Side-chain changes in a minibinder against a fungal metalloproteinase

The target is an extracellular metalloproteinase from Agaricomycetes.

Target sequence: MELTVGSEAIGEVWANILHNVYAKLVGSHGFASDAFTNPNSSAGNVVFLRLFYDALLLQPCNPTMVQARAAWIQADASRYKGKHKCTLWKAFASRGLGSGAVSGTYKDSTTVPSGC

Starting binder sequence: SKKEEYEEYLRFLQESFDELLDAVDRAIEKLEKKVEKAAGNPEEVKSIRNQIRTLRKFKKAVRKSKHKEVRGLRRLIRKA

Co-folded model of the target and the binder:
């Protein structure tokens, strides 16, 4: 059985993960009050918004959390040359979506890639 | 103090969840515009409407997560 972010239970987990992503990005890179008129800012809330939109374009319509994570990692690689890779992985790992997590088997992971 | 730490985290929590809710709303707006542009392609319209439905479900999940976190933190503030 595939777990997708459109389900109530998985959606709440994914929401918490994205809240953690927001928190870590803002903690590391600050907050800009002009986020919607300054899309090239390095501020954490701007980075979050850009990655959120980019990942939506990369992921399937109703992704599993592993698929959505992959889209976020790819979005960062494409837009920011992977600058936020470790920040994203740490946020994902905090809720069991680390590098060893496997969709469809309910296998959780708290690991991050080497170098993080 | 611990109460002050909880109150500051409460403000941050509400801000971060509200930013996520706004991001979801803006994504839905962009997809609704895509539906208009895709009006001559029924399969594309169907696909985009499924994406919107998924995001609306996700928005409900974000609200629930926010409510749970805020309620729990307010309980801690009352006890501090």
């Amino acid at each position: 059985m595939e777990l997708t972010v459109g389900s109530e239970a998985i959606g709440e987990v994914w929401a918490n993960i994205l809240h953690n992503v927001y928190a870590k990005l803002v903690g590391s890179h600050g907050f800009a009050s002009d986020a919607f008129t300054n899309p090239n800012s390095s501020a954490g809330n701007v980075v979050f918004l850009r990655l959120f939109y980019d990942a939506l374009l990369l992921q399937p319509c109703n992704p599993t959390m592993v698929q959505a994570r992959a889209a976020w990692i790819q979005a960062d690689a494409s837009r920011y040359k992977g600058k936020h890779k470790c920040t994203l992985w740490k946020a994902f790992a905090s809720r069991g979506l680390g590098s060893g997590a496997v969709s469809g088997t309910y296998k959780d992971s708290t690991t991050v890639p080497s170098g993080c | 103090s611990k109460k002050e730490e909880y109150e500051e985290y409460l403000r941050f929590l509400q801000e971060s969840f509200d930013e996520l809710l706004d991001a979801v709303d803006r994504a839905i707006e962009k997809l609704e515009k895509k539906v208009e542009k895709a009006a001559g392609n029924p399969e594309e319209v169907k696909s985009i409407r499924n994406q919107i439905r998924t995001l609306r479900k996700f928005k409900k999940a974000v609200r629930k997560s926010k409510h749970k976190e805020v309620r729990g933190l307010r309980r801690l503030i009352r006890k501090a």

All structures and shifts in binding described here are computational predictions, unconfirmed by measurement.

The first candidate changes the binder's lysine 57 to arginine, alanine 61 to glycine and glutamate 69 to isoleucine. If tested, it is expected to fall far behind the starting design. Originally these second-helix residues meet the target at Gly6, at Gly11 and Glu12, and faintly at Asn16, respectively. The variant cannot be placed reliably on the target. Glycine may loosen the helix, but its effect is not isolated.

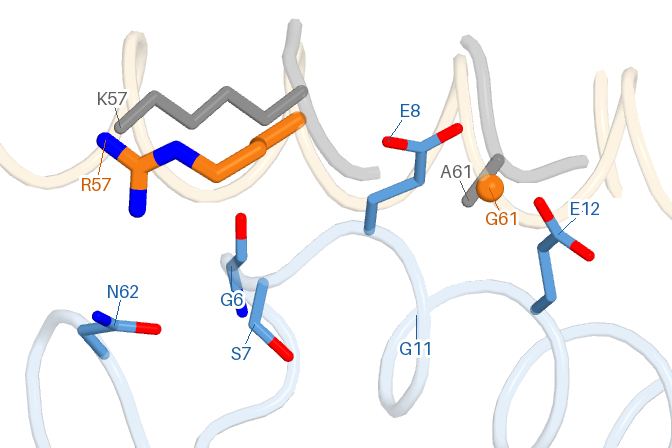
Alanine 61 to glycine and lysine 57 to arginine are overlaid on the earlier pose near target Gly6, Gly11 and Glu12, with old side chains gray, new ones orange and target residues blue. Each close-up shows one of several predicted models, with close polar atoms joined by dashes; some don't hold up in repeat predictions, and the text doesn't count them.

Changing serine 65 to alanine gives a variant predicted to bind better. Ser65, in the second helix, only grazes target Glu12, Ala15 and Asn16, whereas alanine settles against Glu12, and binder Lys64 gains a salt bridge to that glutamate. A small, helix-favoring residue probably allows a closer fit. This candidate becomes the current lead.

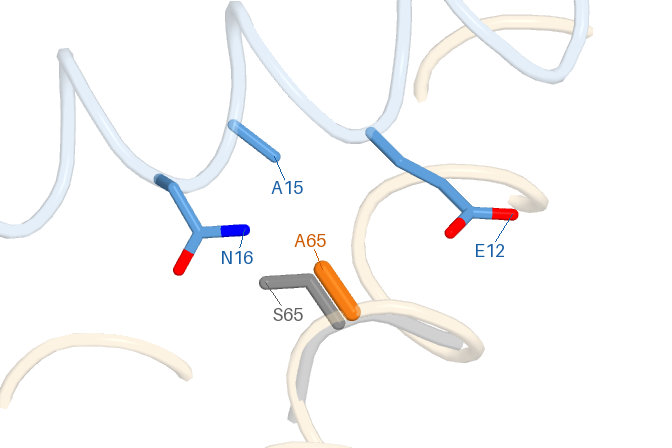
Serine 65 to alanine is shown beside target Glu12, Ala15 and Asn16.

The binder bearing leucine 20 to glutamate, valine 24 to isoleucine and alanine 65 to leucine is predicted to underperform the current lead severely. In the lead's first helix, Leu20 rests against target Ala15, Leu18 and Phe48, and Val24 against Phe52. No dependable complex emerges for the variant, possibly because it would bury a charge or crowd position 65.

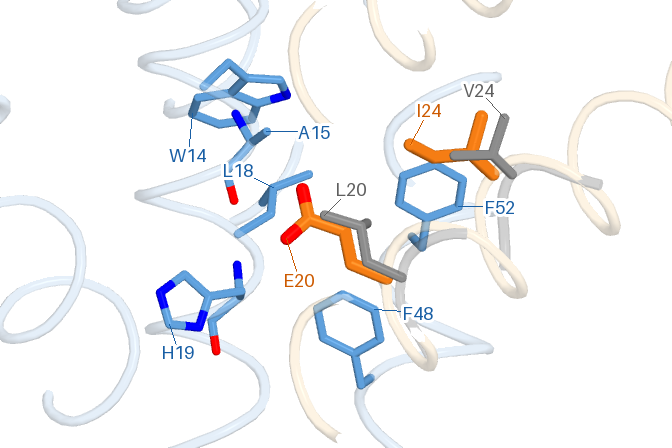
Leucine 20 to glutamate and valine 24 to isoleucine are overlaid on the earlier pose near target Leu18, Phe48 and Phe52.

Much weaker binding is computed for leucine 55 to methionine with phenylalanine 58 to tyrosine. In the lead, Leu55 touches target Leu56, and Phe58 lies against Gly11, Trp14, Ala15 and Leu18. The variant's placement is uncertain. This nonpolar patch may offer a tyrosine hydroxyl no partner, though methionine could also contribute.

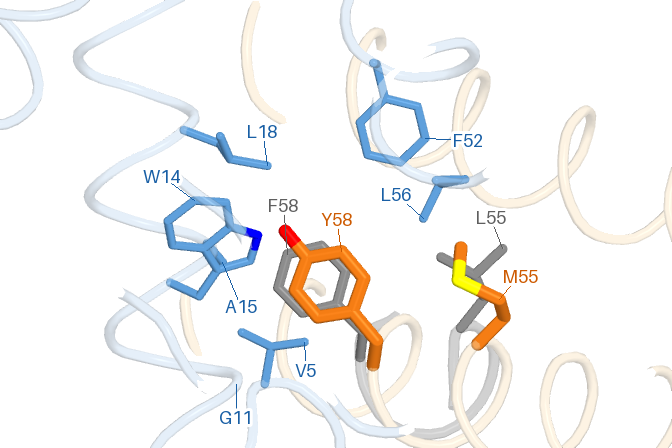
Leucine 55 to methionine and phenylalanine 58 to tyrosine appear with target Trp14, Leu18 and Leu56.

If serine 16 to methionine is tested, it is expected to come out far behind the current lead. Binder Ser16 hydrogen-bonds to target His19 and touches Tyr22. Methionine reaches both but loses the bond, and binder Leu20 parts from target Ala15 and Leu18. The site appears to suit a small polar group.

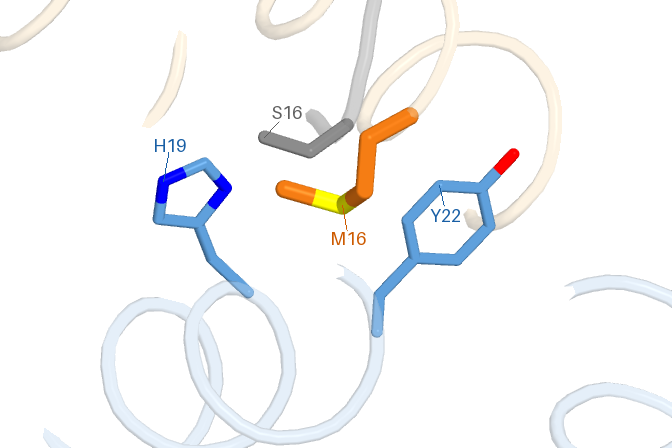
Serine 16 to methionine is shown with target His19 and Tyr22.

The variant with arginine 26 to lysine and lysine 30 to valine is predicted to bind worse. Lys26 keeps arginine's contact with target Phe36, but Val30 loses lysine's contact with Tyr53, and binder Leu31 also leaves that ring. Uncovering the tyrosine may explain the decline.

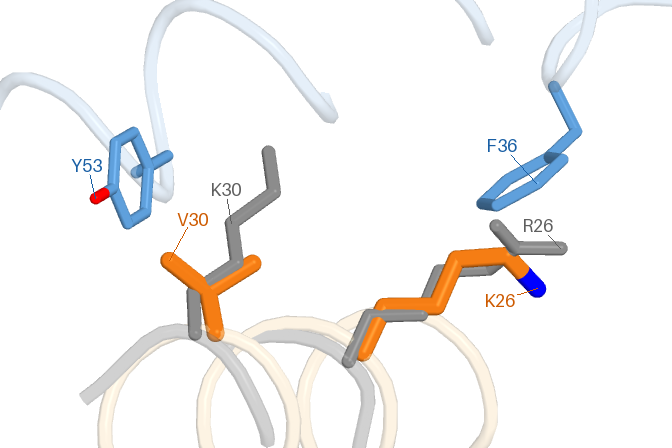
Arginine 26 to lysine and lysine 30 to valine appear with target Phe36 and Tyr53.

The binder bearing glutamate 19 to lysine greatly underperforms the current lead in the predictions. Either side chain lies against target Tyr22, while binder Asn50 and Thr54, on the other helix, lose target Cys61 and Asn62. Charge reversal may matter, but the local contacts do not explain so large a drop.

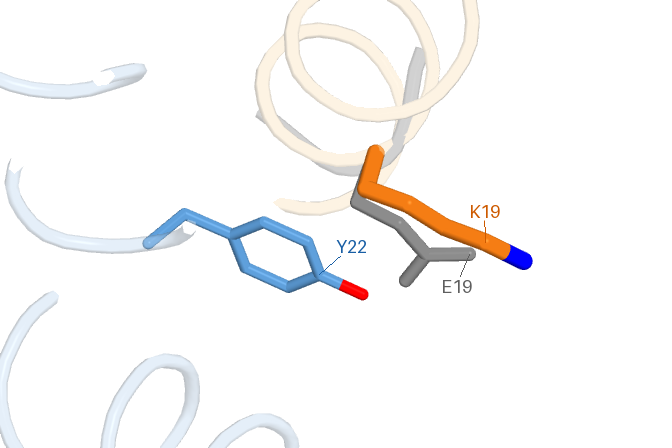
Glutamate 19 to lysine is shown beside target Tyr22.

For alanine 23 to glutamate with valine 24 to proline, computed binding is far weaker. Both original residues touch target Phe52. The variant sits differently, with Glu23 forming a salt bridge to target Arg50 and Pro24 making no lasting contact. A charge facing an aromatic surface and a proline within the helix are both plausible causes.

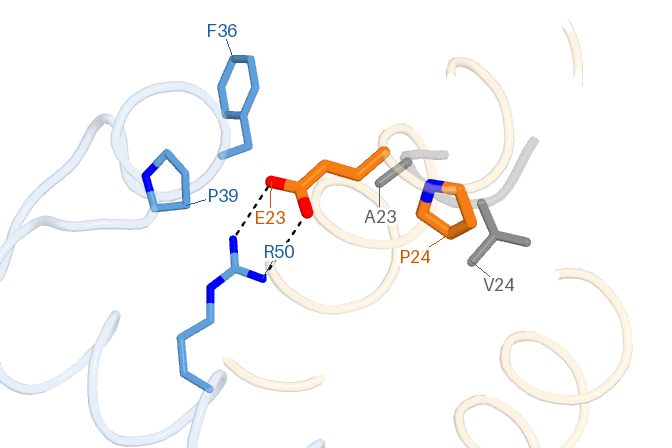
Alanine 23 to glutamate and valine 24 to proline appear near target Phe36, Pro39 and Arg50, with the old binder overlaid on the new pose.

On testing, alanine 61 to methionine is expected to trail the current lead. Methionine retains target Gly11 and Glu12 and adds Glu8, but binder Lys64 loses its packing against Glu8, and contacts with target Cys61 and Asn62 disappear. Extra bulk probably disturbs the seating of the second helix.

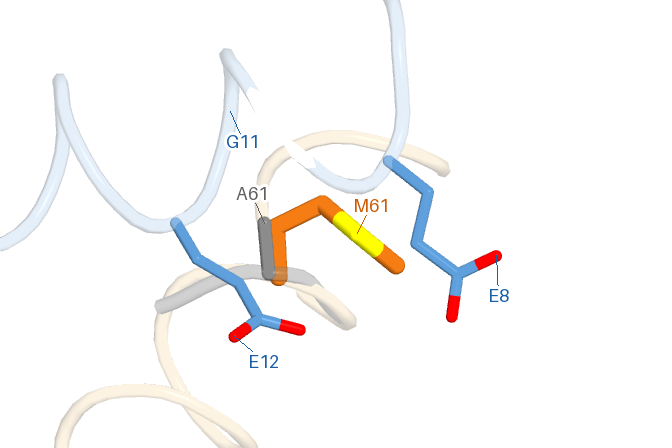
Alanine 61 to methionine is shown with target Glu8, Gly11 and Glu12.

The variant combining alanine 23 to isoleucine and threonine 54 to methionine is predicted to bind better. Where Ala23 reaches only target Phe52, Ile23 also engages Phe36, Phe48 and Leu49. Met54 gives up threonine's hydrogen bond to the backbone of target Cys61 and merely brushes the surface. Filling the hydrophobic pocket seems the likelier benefit, although neither change is tried alone. Both enter the current lead.

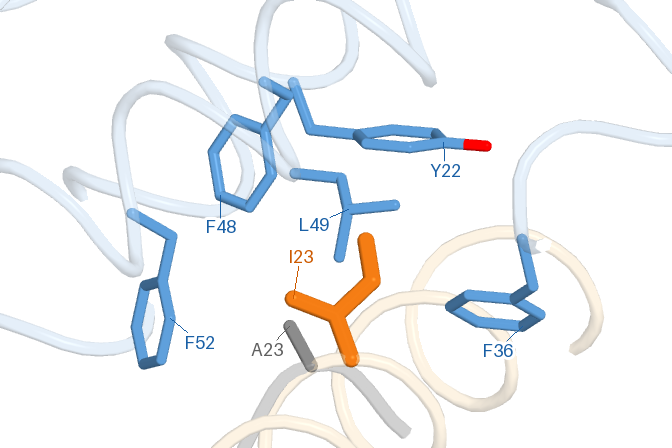
Alanine 23 to isoleucine is shown among target Phe36, Phe48, Leu49 and Phe52.

The binder bearing lysine 68 to histidine is predicted to perform like the current lead. A salt bridge to target Glu12 becomes a hydrogen bond, suggesting that either polar interaction serves. The lead keeps its lysine.

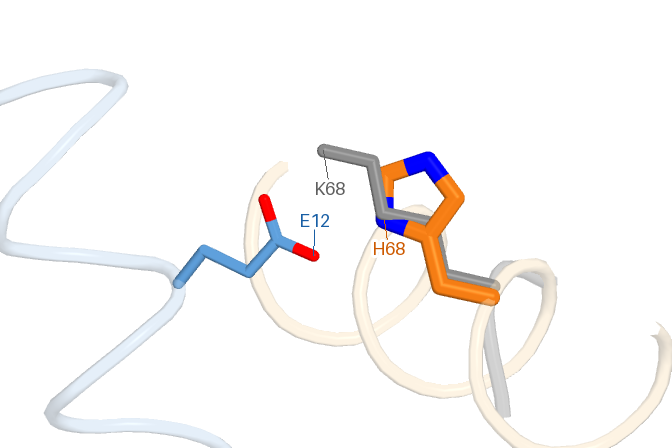
Lysine 68 to histidine is shown beside target Glu12.

Far weaker binding is computed for leucine 20 to arginine, isoleucine 23 to serine and alanine 61 to glutamine. In the lead, Leu20 and Ile23 cover the patch around target Phe48, and Ala61 lies against Gly11. The variant has no trustworthy bound arrangement, plausibly because polar groups replace hydrophobic ones and position 61 grows.

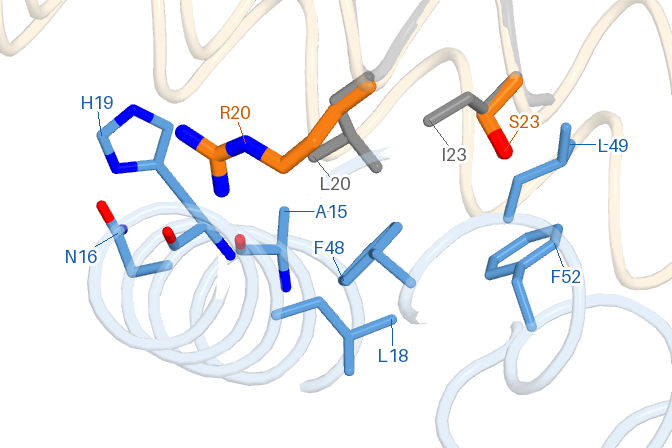
Leucine 20 to arginine and isoleucine 23 to serine are overlaid on the earlier pose near target His19, Phe48, Leu49 and Phe52.

If arginine 26 to methionine, lysine 64 to arginine and lysine 68 to histidine are tested together, they are expected to come out ahead. Met26 keeps target Phe36 and adds Leu49, extending the hydrophobic contact. Arg64 trades lysine's salt bridge with target Glu8 for one with Glu12 and hydrogen-bonds to the Glu8 backbone, while His68 hydrogen-bonds to Glu12. Since histidine alone is neutral in effect, the gain probably involves Met26, Arg64 or both. All three join the current lead.

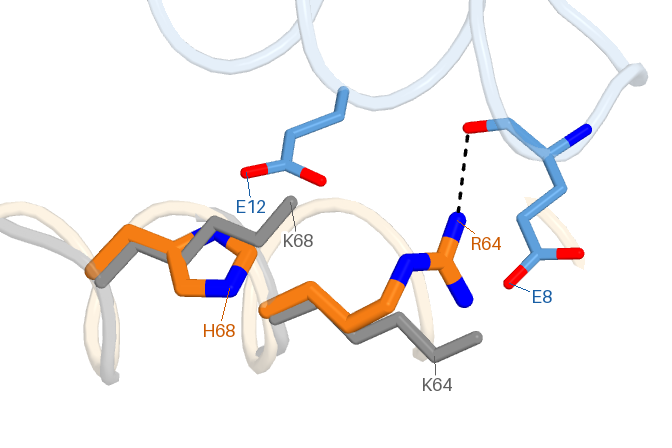
Lysine 64 to arginine and lysine 68 to histidine appear with target Glu8 and Glu12.

The phenylalanine 58 to proline variant is predicted to bind far worse. The ring contacts target Trp14, Ala15, Leu18 and Phe52, whereas proline scarcely reaches Val5. The binder shifts, and its Gln51 and Arg64 lose their polar links to the target. Proline likely both empties a hydrophobic site and distorts the helix.

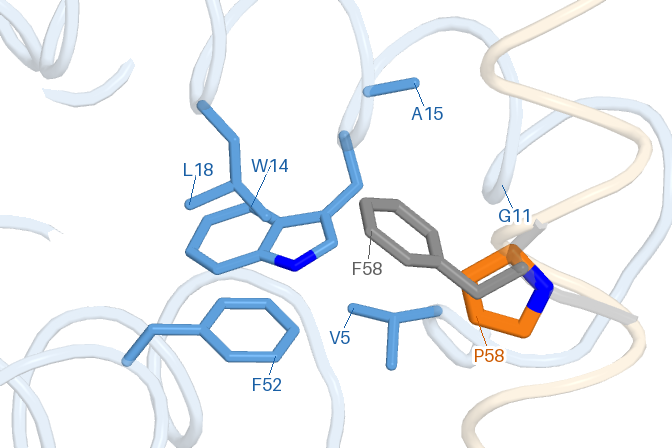
Phenylalanine 58 to proline is shown with target Val5, Trp14, Ala15, Leu18 and Phe52.

The binder bearing phenylalanine 17 to methionine, lysine 30 to arginine and leucine 31 to phenylalanine is modelled as roughly matching the current lead. Met17 keeps target His19, Arg30 keeps Tyr53, and Phe31 extends from Tyr53 to Leu56 and Leu57. The wider contact brings no evident advantage, and the changes are not kept.

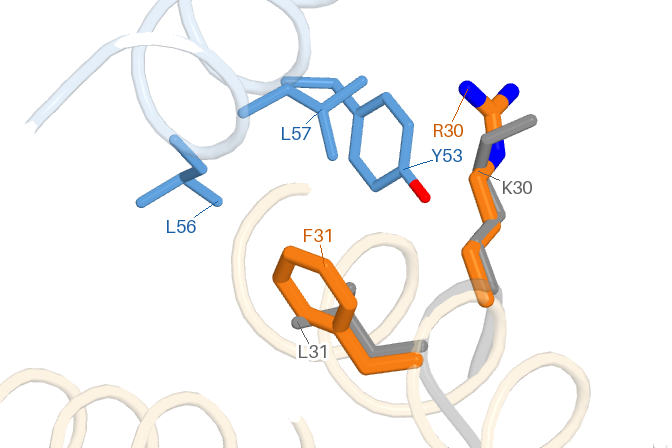
Leucine 31 to phenylalanine and lysine 30 to arginine appear with target Tyr53, Leu56 and Leu57.

Weaker binding is computed for glutamate 19 to lysine with histidine 68 to phenylalanine. Lys19 retains target Tyr22 and adds Phe31, while Phe68 touches target Glu12 but cannot keep histidine's hydrogen bond. The earlier result for Lys19 alone makes it a suspect, though the lost bond may contribute.

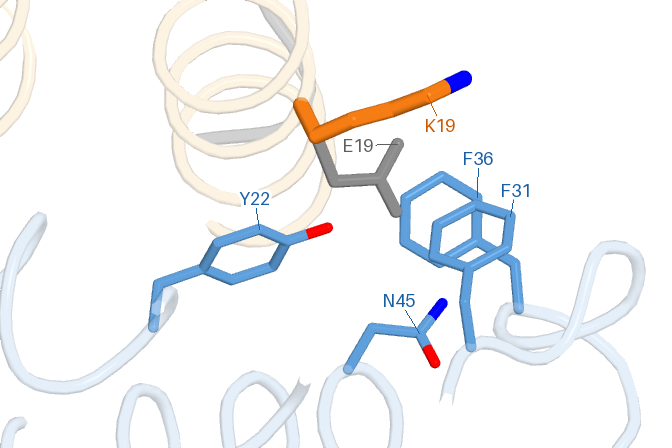
Glutamate 19 to lysine is shown with target Tyr22, Phe31, Phe36 and Asn45.

Tested together, serine 16 to leucine and phenylalanine 17 to tryptophan are expected to fall far behind the current lead. Both still touch target His19, with Leu16 adding Ala23 and Trp17 adding Ala15 and Asn16. However, the hydrogen bonds to target His19 and Glu12 vanish. As with methionine at position 16, added bulk seems a poor exchange for the hydroxyl, though tryptophan may share responsibility.

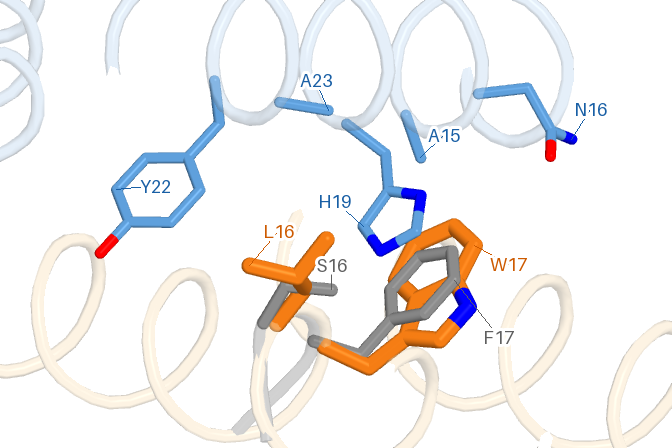
Serine 16 to leucine and phenylalanine 17 to tryptophan appear with target Ala15, Asn16, His19 and Ala23.

The phenylalanine 12 to glutamate variant is predicted to bind about as well as the current lead. Binder Phe12 touches target Ala23, while glutamate finds no stable partner, so this contact appears dispensable. The lead is unchanged.

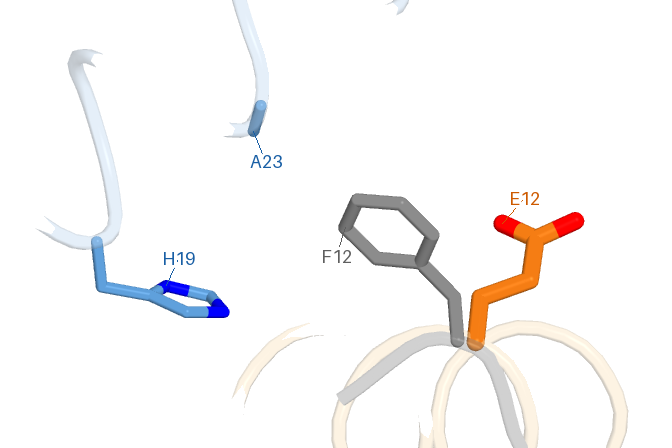
Phenylalanine 12 to glutamate is shown with target His19 and Ala23.

The best design overall carries alanine 23 to isoleucine, arginine 26 to methionine, threonine 54 to methionine, lysine 64 to arginine, serine 65 to alanine and lysine 68 to histidine. It is predicted to bind far better than the start, with a confidently modelled interface.

Final binder sequence: SKKEEYEEYLRFLQESFDELLDIVDMAIEKLEKKVEKAAGNPEEVKSIRNQIRMLRKFKKAVRRAKHHEVRGLRRLIRKA

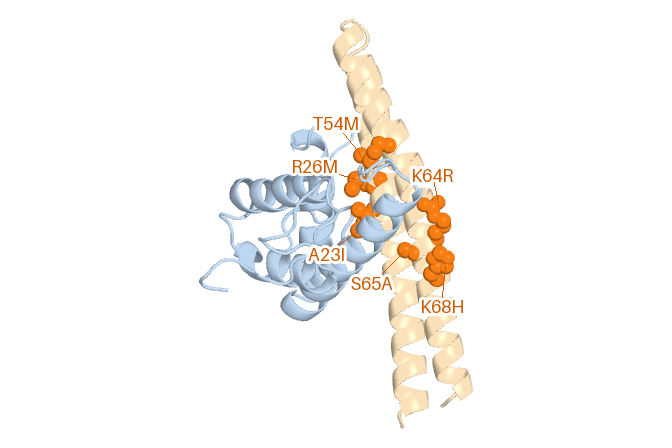
The final complex shows the target in pale blue, the binder in pale orange and side chains that differ from the start as orange spheres.

Against this target, the predictions favor a hydrophobic center built from both helices. Binder Leu20, Ile23, Val24 and Met26 cover target Phe36, Phe48, Leu49 and Phe52, while binder Leu55 and Phe58 extend the cover to target Leu56, Trp14 and Leu18. Around this center, they favor a small hydrogen-bonding residue at binder position 16 for target His19, glutamate over lysine at 19, alanine at 61 and 65, and hydrogen-bond donors at 64 and 68 for target Glu8 and Glu12. They disfavor designs with charges at binder positions 20 or 23, bulk at 16 or 61, or proline within the contacting helices.